This site on GDP-mannose pyrophosphatase from Verrucomicrobiota asks a binder to handle two kinds of chemistry at once. Aromatic and aliphatic side chains offer a surface to bury, while the charged residues beside them need either water or a suitable partner. The binder is a helical miniprotein of 78 residues. All structures and binding changes here are computed, not measured.

Target sequence: MECPVFDLVSRRLRHPVRGTEGDFYILKTRDWVNVIPVTSEFEVVMVRQYRFGIEESSWEIPGGIMDAGEDPVVAAERELREETGYVARASRLIGGVAANPAILNNRCHFVWAEGVTLESAVEWDEHEEIEVRLFPIDEVYAMAHRGEIKHSLVVAALFQFYPQWEKIKGRRRS

Starting binder: SYSNLSDAETAALFFELFEQMNELIKKVEKKFGADDPRAIQLAGILRQAFDMMQGSRGKLAGPFIQLMEQVLEIVENS

In silico complex, binder last:
């Protein structure tokens, strides 16, 4: 049987103390990827798009759903190009978290894309609904600390990236 | 397929699916009670899948519609 993108599964579970039984629902789905795309000038390529059902939009990092069997780094570079037109000089997996363990069975992987540059202008026609903007890394962290980054997985990605940014800052000061 | 929609067609699709999802969530809550764990989980699952469909710019519209049909069947048969 093929694995659908959204596989709604129910389980009958027993409360460990009270012994009562109830149905619980889990959505089985593919892993996600979020990418932190950093230019040689130490700016983060960020995206913003309208999300129906949310009154306030916020800046996010590029990302999306991995294809079946796809490597997270490959998926990250694909999503980066599709959403922004940027391509990475080098990329590596830096971490991840459970995407939403209350209702999902998947993980979101975090990828650092280094030395990103804008590929030719043709990409703009494919994604006119997505705003793309560069922010200095320090400003991105300031935005996160002020609560201006509304998506928890973006904050988690920035948290796990912070050690790398600290190393970069130490080298620049030397 | 949905992956070739223009910005206006994509927005119209999302608006329609959002309204259908919210009507379904109301049915779930009416069936089980809004504070019932089943209602909370199913509503959360629907909202999460809708967000994933938006992030895919409509590529997941078909799978999302199928998920809504499955949830409706749960409501009608439970």

## Round 1: positions 48 and 55

Gln48Phe+Gly55Leu is predicted to underperform the starting design by a wide margin. Phe48 gives up glutamine's hydrogen bond to target Asn100 and its contact with target Trp32, which Leu55 now meets. Leucine may crowd a space that glycine leaves open, though the two effects are not separated.

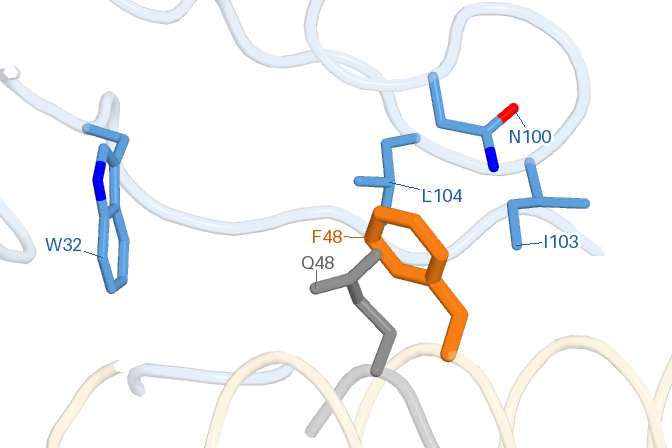
Gln48Phe, with the old side chain gray, the new one orange, and target Trp32, Asn100, Ile103 and Leu104 blue. Each close-up shows one of several predicted models, with close polar atoms joined by dashes; the text counts only contacts that most of the models share.

## Round 2: positions 42 and 57

Grafting Leu42Ile+Arg57Lys onto the starting design loosens its predicted grip. Ile42 keeps target Tyr25 but loses Leu8, and Lys57 lacks arginine's salt bridge to target Glu129. Both substitutions conserve chemical class while altering shape or reach, and either could account for the decline.

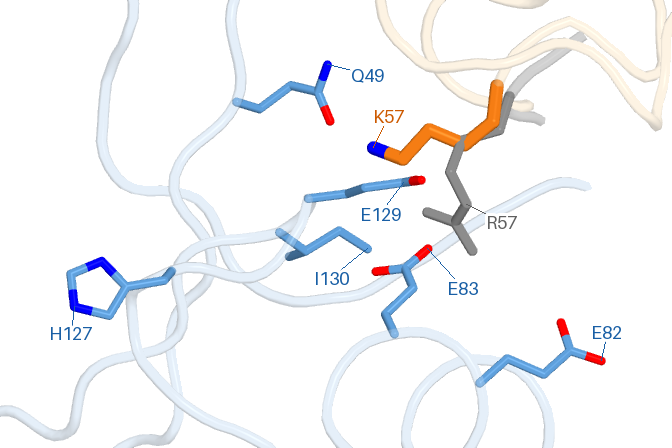
Arg57Lys near target Gln49, Glu129 and Ile130.

## Round 3: positions 7 and 15

Asp7Pro+Phe15Lys yields a tighter binder in the model and is carried forward as the best design so far. Pro7 removes a negative charge beside target Glu128 and Glu129, while Lys15 still lies against target Phe52. Elsewhere, binder Phe14 reaches that same ring, and binder Asp51 and Gln54 gain hydrogen bonds to target His151 and the Tyr50 backbone, respectively. These shifts may matter more than the lost charge; neither substitution can be credited alone.

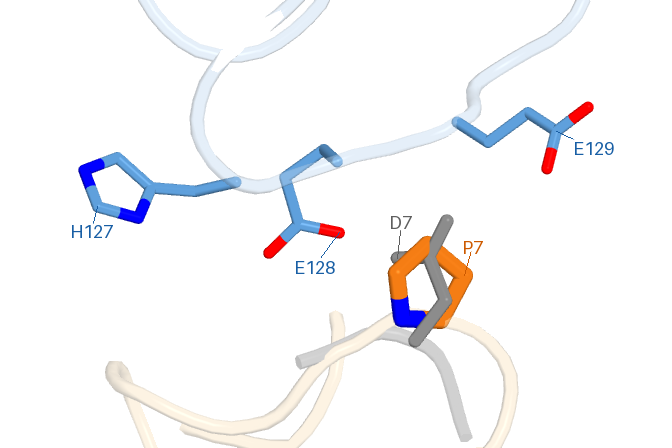
Asp7Pro beside target His127, Glu128 and Glu129.

## Round 4: positions 14 and 51

Phe14Tyr+Asp51Trp is predicted to underperform the best design so far. Tyr14 retains the contact with target Phe52. Trp51 still hydrogen-bonds to target His151, but a neutral indole cannot replace aspartate's salt bridge to target Arg51, a likely source of the loss.

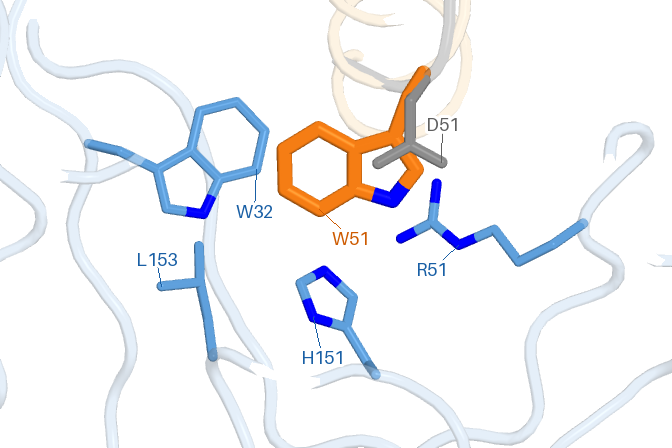
Asp51Trp among target Trp32, Arg51, His151 and Leu153.

## Round 5: positions 42 and 51

Adding Leu42Met+Asp51Trp greatly loosens the modelled grip. Met42 covers target Leu8 and Tyr25 as leucine does. Trp51 again forfeits the salt bridge to target Arg51, and now the hydrogen bond to His151 too. That may explain the steeper fall, although a cost from methionine cannot be excluded.

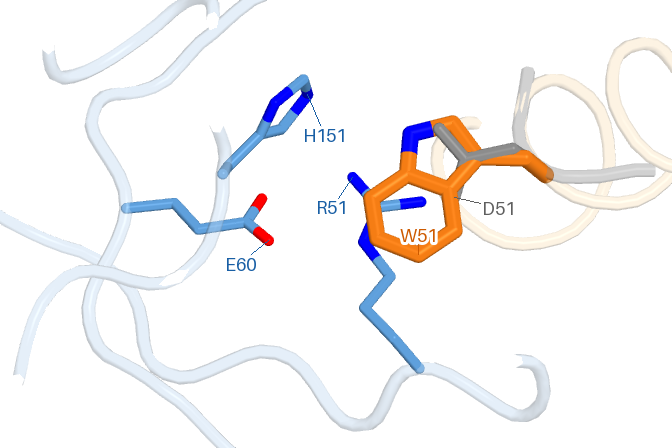
Asp51Trp with target Arg51, Glu60 and His151.

## Round 6: positions 44 and 48

Gly44Gln+Gln48Phe yields a binder predicted to be roughly equivalent to the best design so far, and is not kept. Position 44 only grazes target Ile103 with either residue. Phe48 trades the hydrogen bond to target Asn100 for packing against it. This suggests that the bond is dispensable and that Leu55 is the likelier problem in round 1.

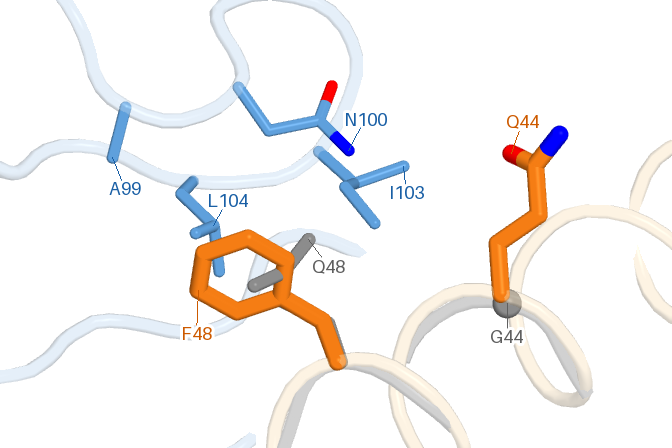
Gly44Gln+Gln48Phe near target Ala99, Asn100, Ile103 and Leu104.

## Round 7: positions 15 and 51

Lys15Tyr+Asp51Val falls short of the best design so far in the prediction. Tyr15 stays against target Phe52, but Val51 makes no lasting contact, abandoning target Arg51 and His151. Small nonpolar side chains appear no more able than large ones to stand in for the carboxylate.

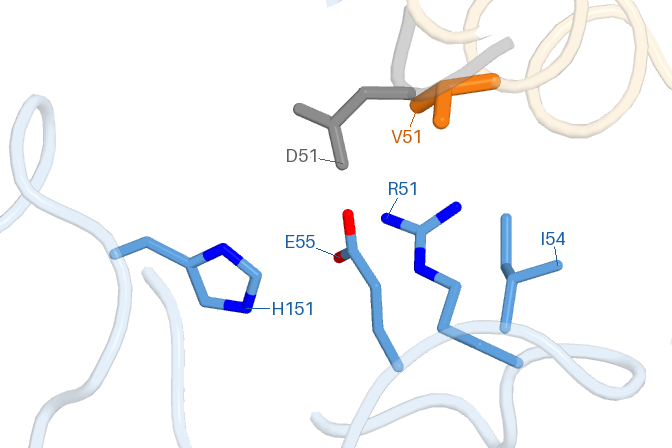
Asp51Val near target Arg51 and His151.

## Round 8: positions 42 and 70

Introducing Leu42Trp+Gln70Leu sharply weakens the predicted hold. Trp42 still meets target Leu8 and Tyr25, and Leu70 settles against that leucine. However, binder Arg38 loses target Asp23 and Tyr25, and binder Ile45 loses target Ile26. The bulky indole plausibly pushes its neighbours away from the target strand.

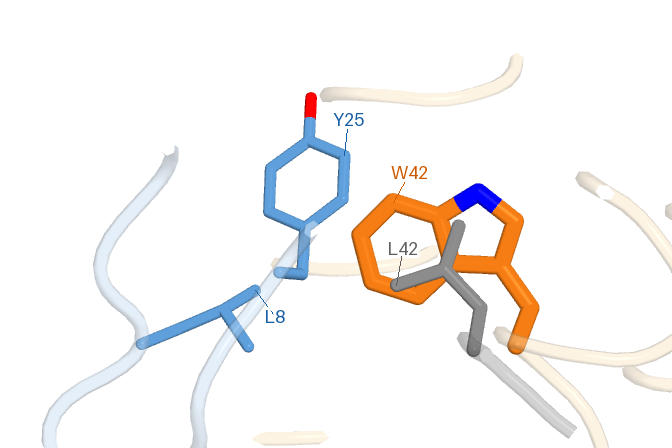
Leu42Trp with target Leu8 and Tyr25.

## Round 9: positions 7 and 51

Pro7Ser+Asp51Glu gives about the same computed binding and is not retained. Ser7 leaves target Glu128 and only brushes Glu129. Glu51 preserves the backbone hydrogen bond with target Arg51 and the bond to His151, though not the salt bridge. An acid near these residues may therefore matter more than one exact pairing.

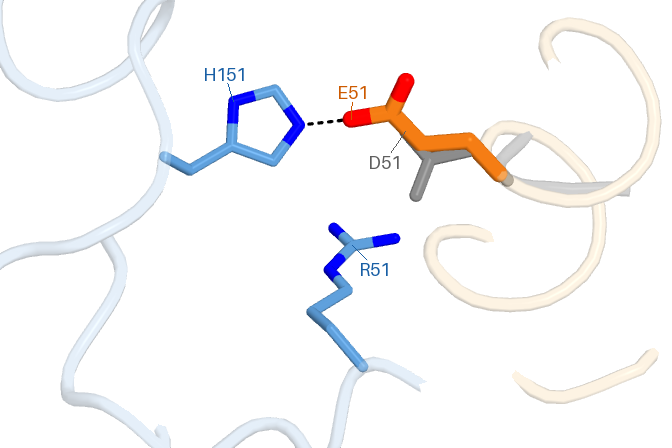
Asp51Glu with target Arg51 and His151.

## Round 10: positions 45 and 60

Ile45Trp+Leu60Trp is predicted to trail the best design so far by a long way. Trp45 keeps isoleucine's partners, target Leu8, Tyr25, Ile26, Leu27 and Ile103, and adds a hydrogen bond to the Ile103 backbone. Yet binder Gln41 loses target Phe24 and its bond to the Tyr25 backbone, while Trp60 shifts from target Phe6 to Val5. The added bulk seems to disrupt an already close fit.

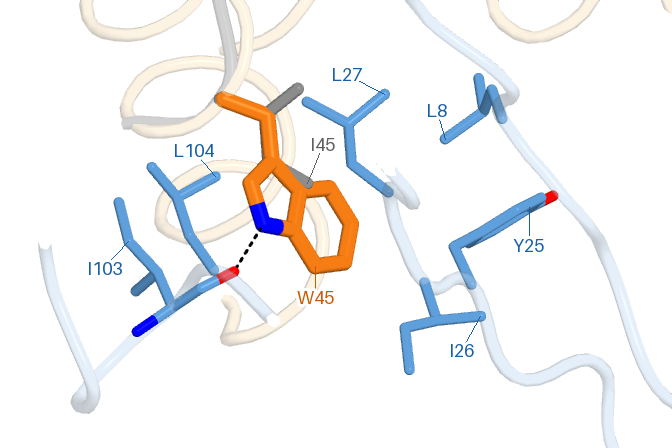
Ile45Trp among target Leu8, Tyr25, Ile26, Leu27 and Ile103.

## Round 11: positions 48 and 60

Grafting on Gln48Leu+Leu60Trp loosens the expected grip. Leu48 exchanges the hydrogen bond to target Asn100 for nonpolar contact. Trp60 again leaves target Phe6, and neighbouring binder Lys59 swaps its salt bridges with target Glu79 and Glu82 for a pairing with Asp67. A large ring may unsettle the start of the binder's third helix.

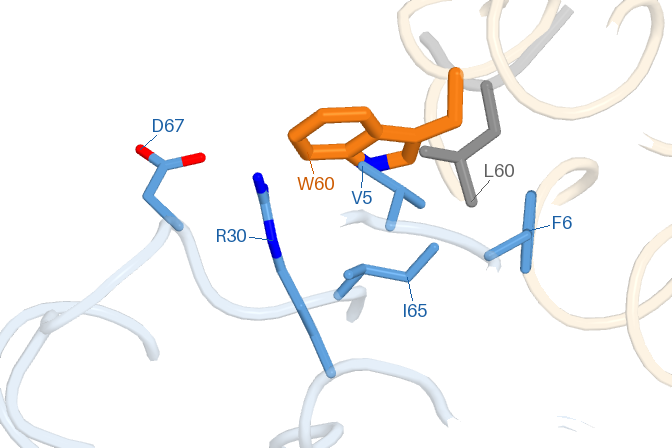
Leu60Trp near target Val5, Phe6, Ile65 and Asp67.

## Round 12: positions 48 and 74

Gln48Ala+Ile74Val yields a tighter predicted binder and becomes the best design so far. Ala48 keeps target Leu104 without bonding to Asn100, and Val74 keeps target Tyr25. Binder Gln70 gains hydrogen bonds to the backbone of target Phe6 and Leu8. Smaller side chains may let the helices seat more comfortably, but neither substitution is tested alone.

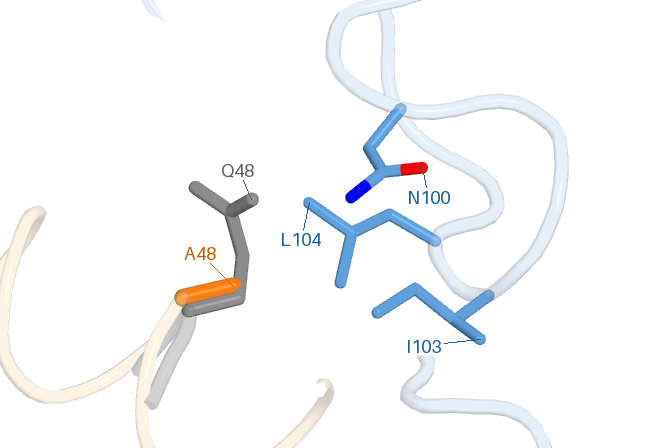
Gln48Ala beside target Asn100, Ile103 and Leu104.

## Round 13: positions 41 and 60

Gln41Trp+Leu60Phe heavily underperforms the best design so far in the model. Trp41 rests on target Phe24 and Tyr25 but lacks glutamine's hydrogen bond to the strand backbone. Phe60, like tryptophan, leaves target Phe6, and binder Lys59 again loses target Glu79 and Glu82. Both changes plausibly contribute.

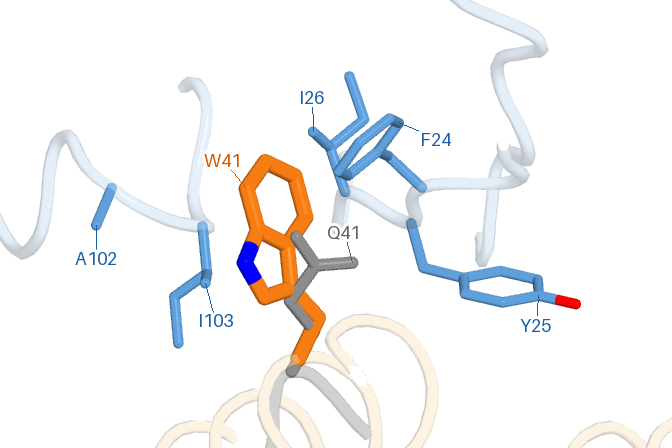
Gln41Trp near target Phe24, Tyr25 and Ile26.

## Round 14: positions 54 and 70

Adding Gln54Glu+Gln70Arg improves the predicted grip, and both substitutions are kept. Glu54 gives up a hydrogen bond to the target Tyr50 backbone, retains the one to Phe52, and joins binder Asp51 in pairing with target Arg51. Arg70 loses glutamine's backbone bonds and scarcely reaches target Leu8. The new salt bridge is a plausible explanation, though it is not isolated.

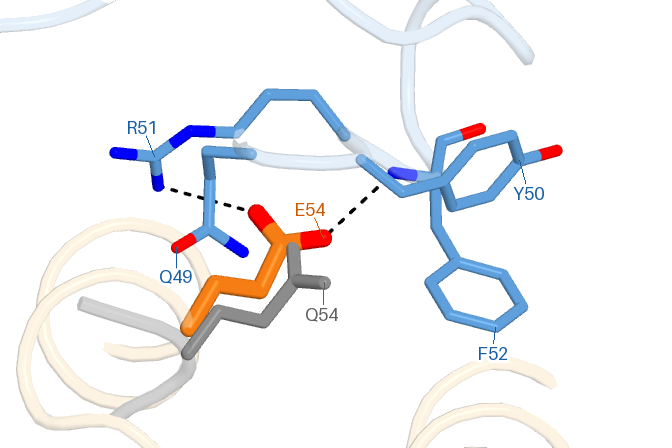
Gln54Glu with target Gln49, Tyr50, Arg51 and Phe52.

## Round 15: positions 3 and 7

Ser3His+Pro7Asp yields essentially equivalent predicted binding, so the best design so far stands. Position 3 makes no persistent contact with either residue. Asp7 puts a negative charge beside target Glu129 but also hydrogen-bonds to its backbone, perhaps offsetting the repulsion. This cautions against attributing round 3 to charge removal alone.

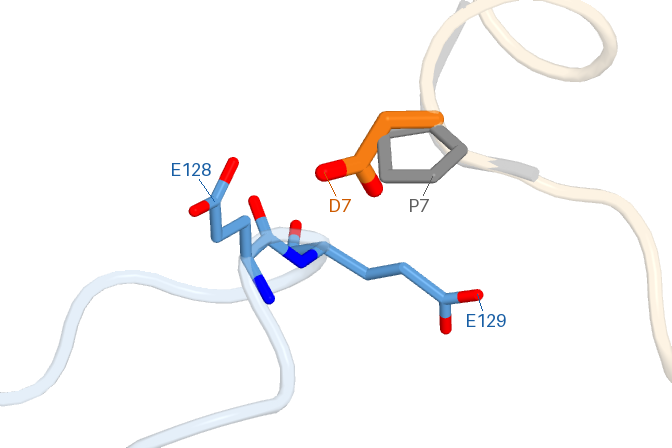
Pro7Asp beside target Glu128 and Glu129.

## The resulting design

The best design overall comes from round 14 and carries Asp7Pro+Phe15Lys+Gln48Ala+Gln54Glu+Gln70Arg+Ile74Val. It is predicted to bind far better than the start, with a confidently modelled interface.

Final binder: SYSNLSPAETAALFKELFEQMNELIKKVEKKFGADDPRAIQLAGILRAAFDMMEGSRGKLAGPFIQLMERVLEVVENS

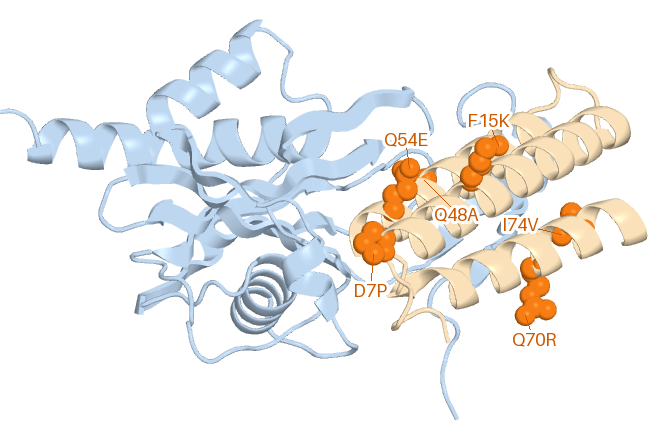
The final complex, with the target pale blue, the binder pale orange and side chains that differ from the start as orange spheres.

## What this target wants

The predictions favor a nonpolar core of moderate size: binder Leu42 and Ile45 against target Leu8 and Tyr25, and binder Met52, Leu60 and Leu67 around target Phe6. Binder Gln41 secures the edge by bonding to the target Tyr25 backbone, while binder Phe14, Phe18 and Phe50 gather around target Phe52.

On the polar side, they favor acids at binder positions 51 and 54, near target Arg51, with position 51 also reaching target His151. Binder Lys59 pairs with target Glu79 and Glu82. Position 7 is permissive, and small residues suffice at 48 and 74.

The predictions argue against neutral replacements at binder position 51, aromatic rings at 60, tryptophan at 41, 42 or 45, and probably bulk at 55. These lessons all come from paired substitutions, but together they point to close fit and complementary charge over added hydrophobic size.